Scientist: The nanobody covers a helical, largely hydrophobic surface of an HPt domain-containing protein from Algimonas.

Target: MSERQIDFDHLNKYVGGDVALTREIFGLFVHQTEMWGRGLDPASDDDVWESVTHSLKGSAKAVGAVNLATLCEAAEALVGDKRRMGARDVAVQNIEFAIEQIRTEIQRWEHAQSLKDLRGE

Starting nanobody: QVQLVESGGGSVQPGGSLRLSCVVSGYTFIIGVIGWFRQVPGKGLEWVSGIVLSGGTTYYADSVKGRFTISQDNAKNTVYLQMNSLKPEDTAMYYCAAGWLPFRGPELYEYWGKGTQVTVSS

Here is the predicted structure of the unmutated complex.
Amino acid sequence: MSERQIDFDHLNKYVGGDVALTREIFGLFVHQTEMWGRGLDPASDDDVWESVTHSLKGSAKAVGAVNLATLCEAAEALVGDKRRMGARDVAVQNIEFAIEQIRTEIQRWEHAQSLKDLRGE
Amino acid sequence: QVQLVESGGGSVQPGGSLRLSCVVSGYTFIIGVIGWFRQVPGKGLEWVSGIVLSGGTTYYADSVKGRFTISQDNAKNTVYLQMNSLKPEDTAMYYCAAGWLPFRGPELYEYWGKGTQVTVSS
């Protein structure tokens, strides 16, 4: 089963079909998932965990990655009394899988644009 | 959390210059971009300029290209908007905002300053 991870209707509301801008947005998004993903550590103090998951959620919402945003919102709550054993580990695993699905979708989008460029379209 | 404080607004004659500052504090590592927006009373927010903090890439609205320059000083956690050749239509309340990606939509920015007034009149 292959469902879209990026809501392109949402994204196009803000980029208006501008391929160059979309490419830059995707590049920045991927960079952010790598940067903040390295900080996505179940052993982190609550404020660090909360800040990293909040930033991932914000980036996900901005590009229209609703599933990733939902996962990050749930992860963000895993602080204080809600920080039960193993919950953060599961959250990281789910978030990393969702990020990889999004990266694959972006790569497919890039491939499609490259084919158009070669054809002069 | 992230906090933004604008300063540098004021009154100038047409053709004059102002430099706005946006001082960023708190967990600055969780933001990716700073945008400048402006608002004339009774109208919506207009995106003016933006900067990607990691690479320094800059963006400008067509109405300000060639007249405004956005820049950053990482040592001071400050973003600047240098405004040259000011026109009466540049009169507005100017806000800096922080978000993650360089969109023009104000709804995609989470952190906002309280604004600094710029008035351009004879």
């Amino acid at each position: 089963m292959s469902e879209r991870q990026i809501d392109f209707d949402h994204l196009n509301k803000y980029v208006g079909g501008d391929v160059a801008l979309t490419r830059e947005i995707f590049g920045l998004f991927v960079h952010q998932t790598e940067m903040w993903g390295r900080g996505l550590d179940p052993a982190s103090d609550d404020d660090v965990w909360e800040s990293v998951t909040h930033s991932l959620k914000g980036s996900a919402k901005a590009v229209g990655a609703v599933n990733l945003a939902t996962l990050c919102e749930a992860a963000e709550a895993l602080v204080g009394d809600k920080r039960r054993m193993g919950a953060r580990d599961v959250a990281v695993q789910n978030i990393e899988f969702a990020i990889e699905q999004i990266r694959t979708e972006i790569q497919r989008w890039e491939h499609a644009q490259s084919l158009k460029d070669l054809r002069g379209e | 959390q992230v906090q933004l404080v604008e300063s540098g607004g004021g009154s100038v004659q047409p053709g004059g210059s102002l430099r706005l500052s946006c001082v960023v504090s708190g967990y600055t590592f969780i933001i990716g971009v700073i945008g400048w927006f402006r608002q004339v009373p009774g109208k919506g927010l207009e995106w003016v300029s933006g900067i990607v903090l990691s690479g320094g890439t800059t963006y400008y609205a067509d109405s300000v290209k060639g007249r405004f320059t956005i820049s950053q000083d990482n040592a001071k956690n400050t973003v600047y908007l240098q405004m040259n050749s000011l026109k009466p239509e540049d009169t507005a309340m100017y806000y800096c905002a922080a978000g993650w990606l360089p969109f023009r939509g104000p709804e995609l920015y989470e952190y906002w300053g309280k604004g600094t007034q710029v008035t351009v009149s004879s």

Colleague: Numbering runs sequentially along each chain. All structures and binding effects here come from assessing modelled interfaces, not from measurement. Each mutant is built on the best design so far, the reference.

Scientist: Binder I31 in CDR1 grazes target W36. W100 in CDR3 lies against target W36, S55, G58 and S59, with a backbone hydrogen bond to Q32. Would I31Y with W100Y change binding?

Colleague: Essentially no, by prediction, so the reference stays. Y31 gains a backbone bond to target Q32 and rests on M35 and W36, while Y100 lacks the old W36 contact. Gain and loss may cancel.

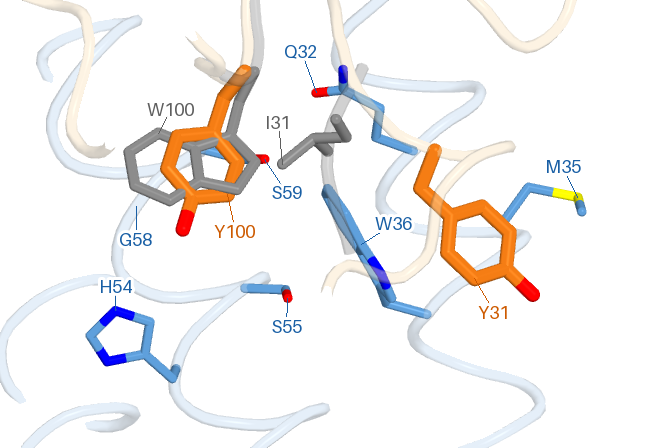
I31Y and W100Y near target Q32, M35, W36 and S55, with old side chains gray, new ones orange and target residues blue. Here and below, any dashes link polar atoms that lie close in one sampled model; the text goes by what most predictions agree on, which may be fewer bonds.

Scientist: E110 in CDR3 touches and hydrogen-bonds to target H54. Any penalty from E110A?

Colleague: Yes, a large predicted one. The model finds no dependable placement for this mutant. Alanine's methyl group cannot replace that hydrogen bond, which may help anchor the loop.

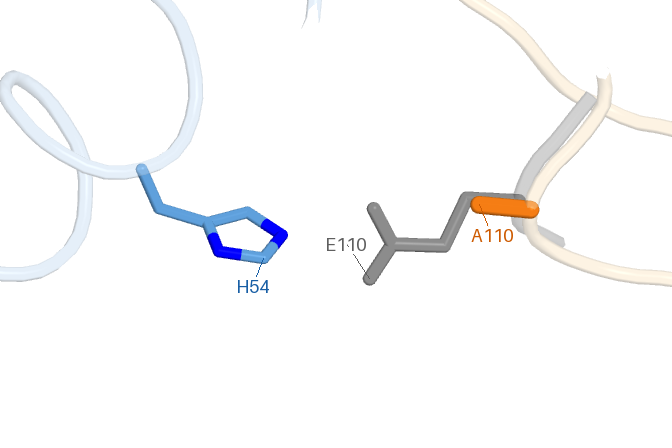
E110A beside target H54.

Scientist: In CDR3, L101 touches target I25 and L28, and F103 sits among target L11, Y14, V15, I25 and A62. Do L101F and F103I together improve or spoil binding?

Colleague: They are predicted to spoil it. F101 adds target F29, A62 and V63, but I103 keeps only Y14 and I25. The lost ring's coverage may outweigh the gain, though neither swap is isolated.

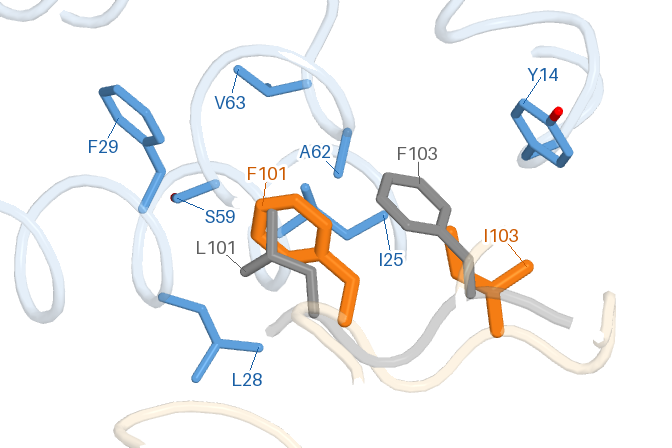
L101F and F103I among target Y14, I25, L28, F29, A62 and V63.

Scientist: Take W100, over target S55 and G58, and E110, bonded to target H54. Would W100F with E110D bind differently?

Colleague: Yes, far more weakly in the prediction, with no reliable pose. Aspartate keeps the charge but shortens the reach, and phenylalanine is smaller and lacks a polar group. Either could be responsible.

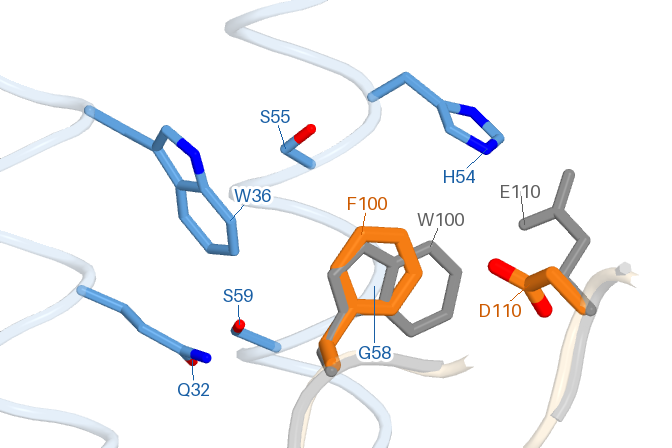
W100F and E110D near target Q32, W36, H54 and S55.

Scientist: Neither T28 in CDR1 nor S54 in CDR2 touches the target consistently. Is there a cost to T28N with S54E?

Colleague: None; it's a predicted bonus, and this becomes the reference. E54 lies against target H31 and hydrogen-bonds to it, while binder I30 picks up target W36. N28 has no consistent contact. Glutamate's longer reach is a plausible explanation, but the swaps share the credit.

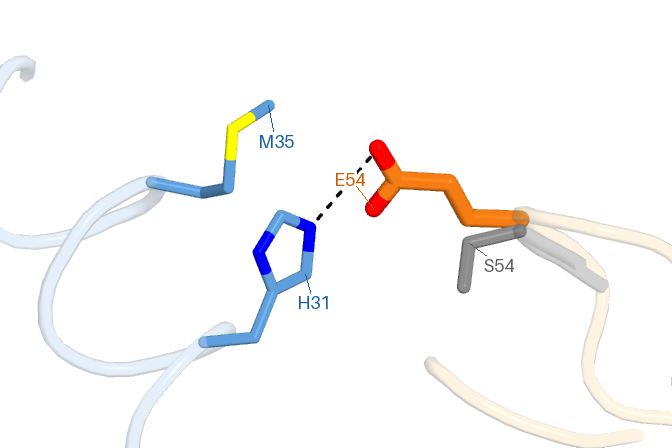
S54E near target H31 and M35.

Scientist: Y59 in CDR2 rests on target E24 and hydrogen-bonds to it. Does Y59F help or hurt?

Colleague: It is expected to hurt. F59 touches target L21 and E24 but loses the bond. Without the hydroxyl, the ring probably makes a poorer neighbour for a carboxylate.

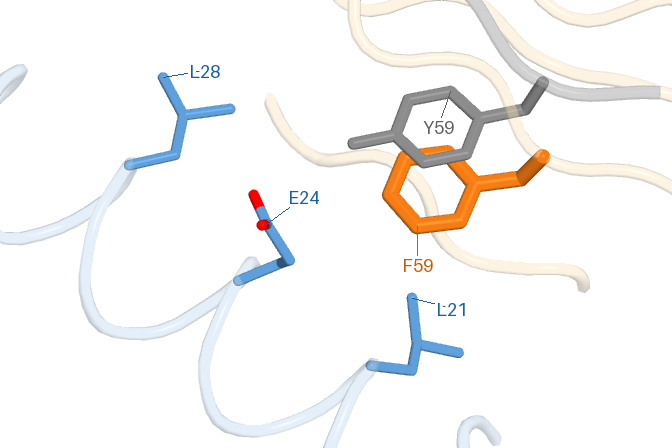
Y59F near target L21, E24 and L28.

Scientist: G105 in CDR3 only brushes target Y14. Would G105L make a difference?

Colleague: Yes, modelled binding is much weaker. Leucine meets Y14, but the interface shifts. Binder Y59 gains target L28, and F103 gains L21 and E24. Meanwhile binder I30 leaves target W36, V52 leaves L28, and E54 loses its bond to H31. Leucine seems too bulky for the original seating.

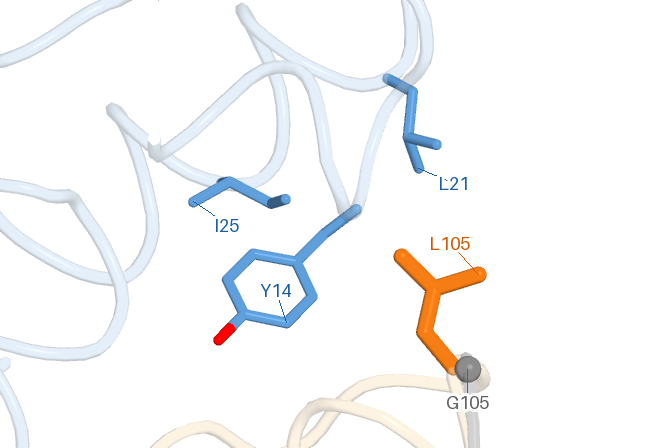
G105L near target Y14, L21 and I25, with the old binder laid onto the new pose.

Scientist: Back at E110, the partner of target H54, any penalty from E110T?

Colleague: Yes, a predicted penalty. T110 makes no lasting contact, and binder E107 loses its hydrogen bond to target Y14. Threonine is polar, but apparently too short to stand in for glutamate.

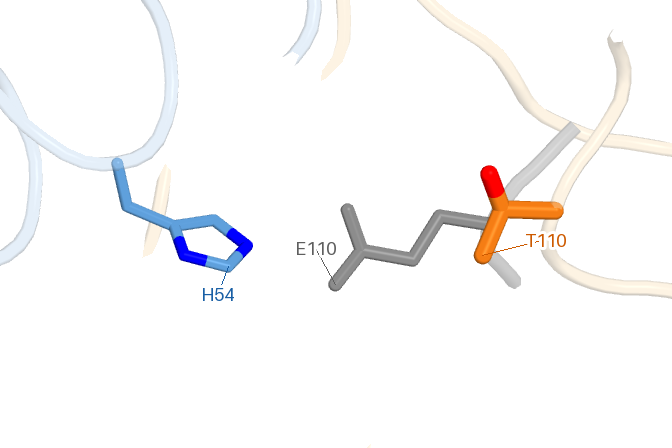
E110T beside target H54.

Scientist: And G105A, where glycine skims target Y14: does that improve or spoil binding?

Colleague: It improves predicted binding, giving a new reference. A105 settles against Y14. A methyl group seems to fill the gap without the disruption leucine causes.

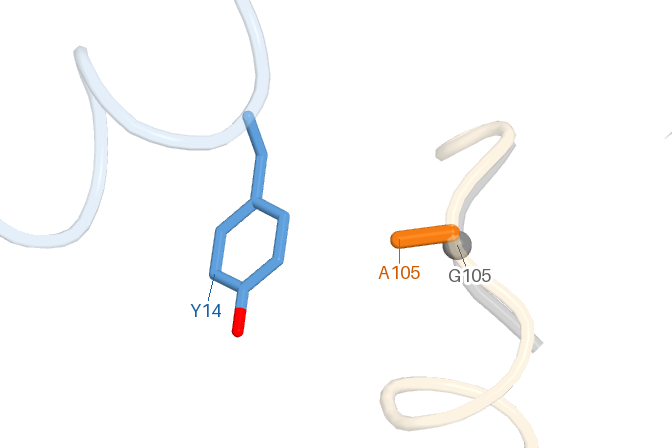
G105A beside target Y14.

Scientist: In CDR2, V52 touches target L28, and E54 bonds to target H31. Would V52I with E54I alter binding?

Colleague: Yes, it is computed to weaken. I52 keeps L28, but I54 hardly reaches H31. Binder L101 gains target A62, while P102 loses L28. The missing hydrogen bond is a likely cost, though the larger residue at 52 could also disturb the packing.

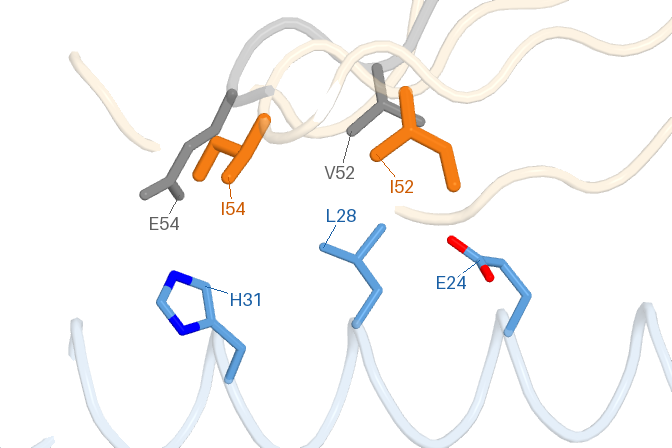
V52I and E54I near target E24, L28 and H31.

Scientist: L101 now contacts target I25, L28, F29 and V63, and its neighbour P102 contacts I25 and L28. Is there a price for L101M with P102F?

Colleague: A heavy one, as predicted. M101 trades target I25 for A62, F102 touches only L21, and binder F103 loses target V15. Replacing proline's rigid ring may reshape the loop, although methionine could contribute too.

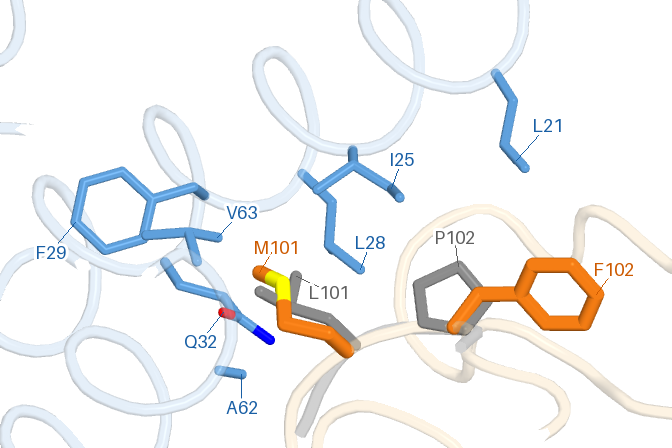
L101M and P102F among target L21, I25, L28, F29, A62 and V63.

Scientist: V33 in CDR1 has no regular contact with the target. Is V33F helpful or harmful?

Colleague: Helpful in the model, so it joins the reference. F33 has no regular contact either, though binder E110 now presses against target H54. The ring might support the binder's loops, but the contacts don't establish why it helps.

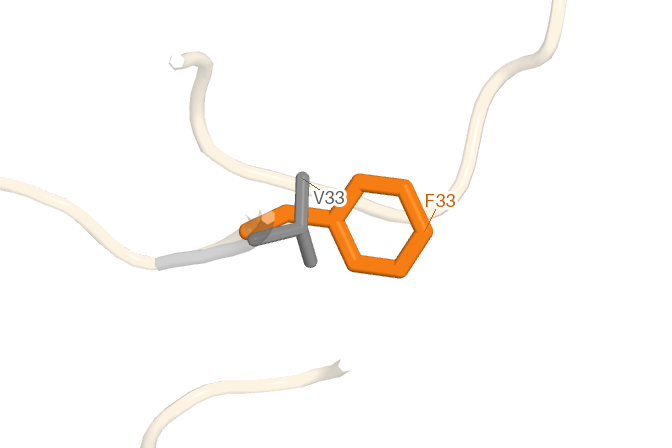
V33F, with no target residue close enough to be drawn.

Scientist: Y59 still touches and bonds to target E24. Would Y59G change anything?

Colleague: Yes, predicted binding weakens. Glycine loses touch with the target, and binder E110 loses its packing against target H54. Like phenylalanine, glycine lacks the hydroxyl, suggesting that the bond to E24 matters.

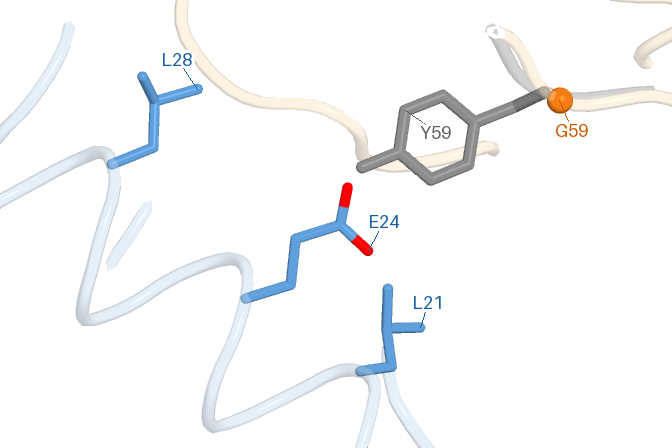
Y59G near target L21, E24 and L28.

Scientist: In this reference, I31 has no stable contact, while W100 covers target H54, S55, G58 and S59 and keeps its backbone bond to Q32. Any penalty from I31Y with W100Y here?

Colleague: None; the prediction improves, and both carry forward. Y31 again makes a backbone bond to target Q32 and rests on M35 and W36. Y100 keeps its own bond and exchanges target H54 for W36, which binder N28 also reaches. The pair was neutral earlier, so the intervening swaps may let these residues gather around W36.

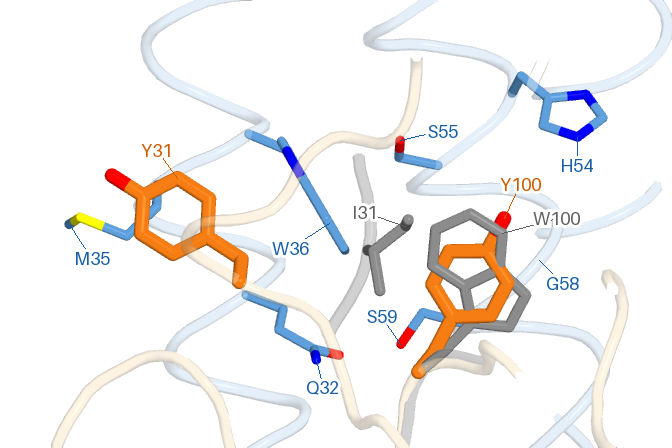
I31Y and W100Y near target Q32, M35, W36, H54 and S55.

Scientist: In CDR3, E107 lies against target Y14 and hydrogen-bonds to it, while Y111 bonds to target H54. Do E107I and Y111N together improve or spoil binding?

Colleague: The model has them spoiling it badly, and yields no trustworthy pose. Isoleucine's side chain cannot hydrogen-bond, and asparagine is much shorter than tyrosine. Both links may fail, but their effects can't be separated.

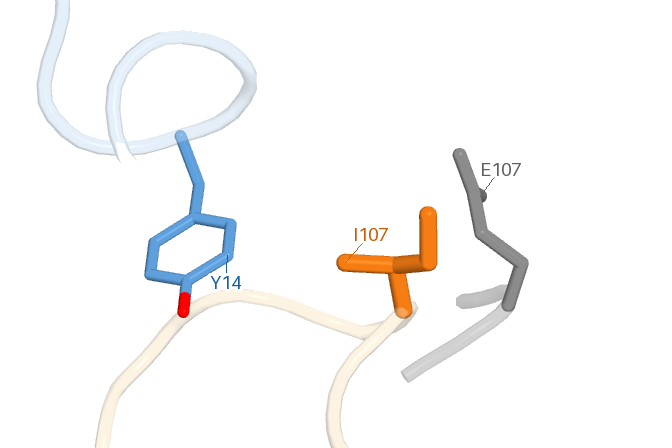
E107I beside target Y14.

Scientist: P102 sits on target I25 and L28. Would P102L bind any differently?

Colleague: Yes, far more weakly, by prediction. L102 keeps those contacts and adds target E24, and binder L101 gains A62. But binder N28 loses target W36, and F103 loses V15. Proline's compact shape and backbone constraint probably position its neighbours, which also fits the P102F mutant.

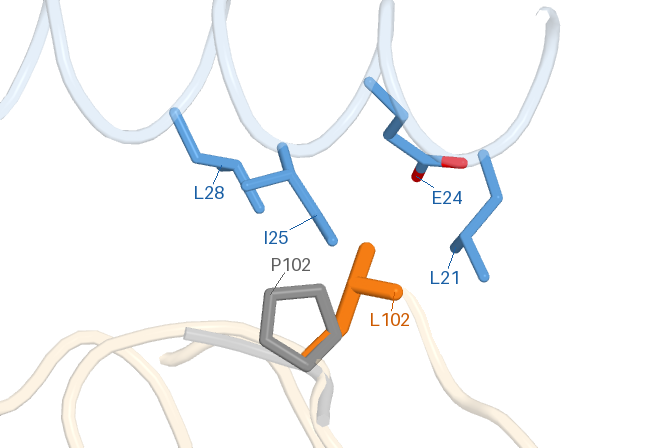
P102L near target L21, E24, I25 and L28.

Scientist: Y100 covers target W36, S55, G58 and S59, and F103 spans target L11, Y14, V15, I25 and A62. Any cost to Y100L with F103L?

Colleague: Yes, a steep predicted cost. L100 keeps the backbone bond to target Q32 but loses S55, and L103 retains only I25 and A62. Binder L101 trades target F29 for A62, while N28 and E54 lose packing on target W36 and H31 respectively. Leucine probably can't match a broad ring at one or both sites.

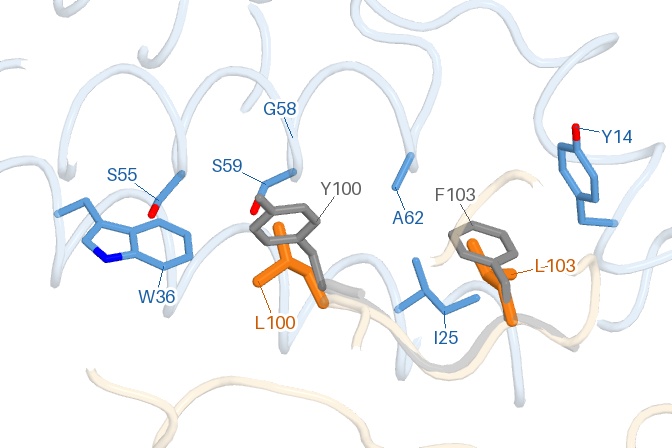
Y100L and F103L among target Y14, I25, W36, S55 and A62.

Scientist: N28 rests on target W36, and L101 on target L28, F29 and V63. Does N28D with L101I help or hurt?

Colleague: It is predicted to hurt greatly. D28 scarcely meets W36. I101 gains target I25 and A62 but loses L28, and binder F103 again loses target V15. The new charge, isoleucine's branching near the backbone, or both may disturb the fit.

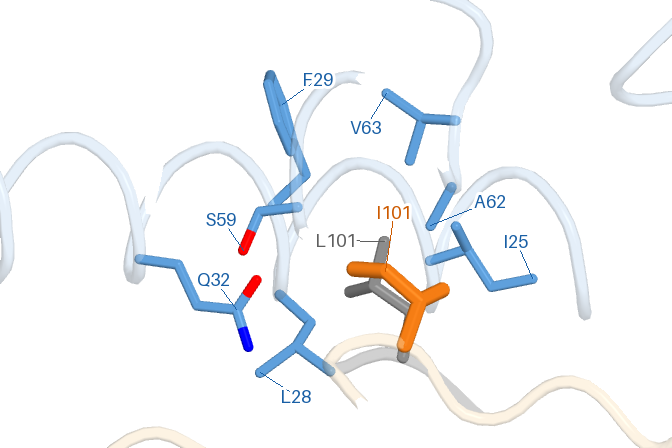
L101I among target I25, L28, F29, A62 and V63.

Scientist: Which design comes out best overall?

Colleague: The one carrying T28N, I31Y, V33F, S54E, W100Y and G105A. Its interface is confidently modelled, and its predicted binding is far better than the starting design's.

Final nanobody: QVQLVESGGGSVQPGGSLRLSCVVSGYNFIYGFIGWFRQVPGKGLEWVSGIVLEGGTTYYADSVKGRFTISQDNAKNTVYLQMNSLKPEDTAMYYCAAGYLPFRAPELYEYWGKGTQVTVSS

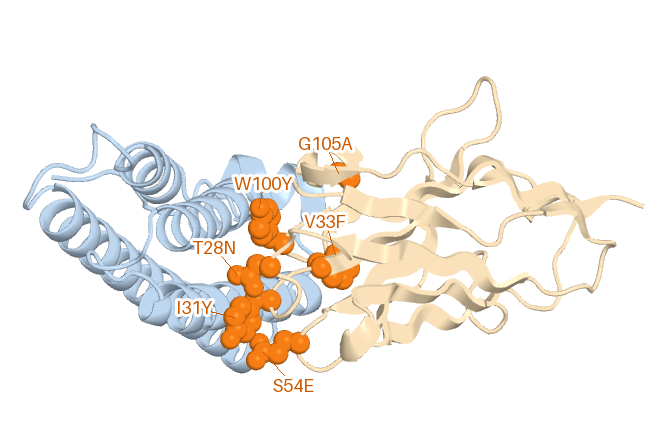
The whole final complex, with the target pale blue, the binder pale orange and side chains that differ from the start as orange spheres.

Scientist: So what does this target want from a binder?

Colleague: The predictions favor a closely fitted hydrophobic CDR3: L101 against target L28, F29 and V63, rigid P102 on I25 and L28, and aromatic F103 reaching L11, Y14 and V15. Small A105 suits target Y14. Binder Y31 and Y100 work as a pair around target Q32 and W36, given the other retained swaps, and F33 helps without steady contact.

Around that core, they favor polar side chains long enough to hydrogen-bond: binder E54 to target H31, Y59 to E24, E107 to Y14, and E110 and Y111 to H54. The evidence is clearest for Y59 and E110, which were changed alone.

They argue against shortening E110, removing the Y59 hydroxyl, or putting bulk at binder positions 102 and 105. Mutants replacing L101 or F103 also fare worse, though always alongside another swap. An added contact seems worthwhile only when the rest of the interface stays seated.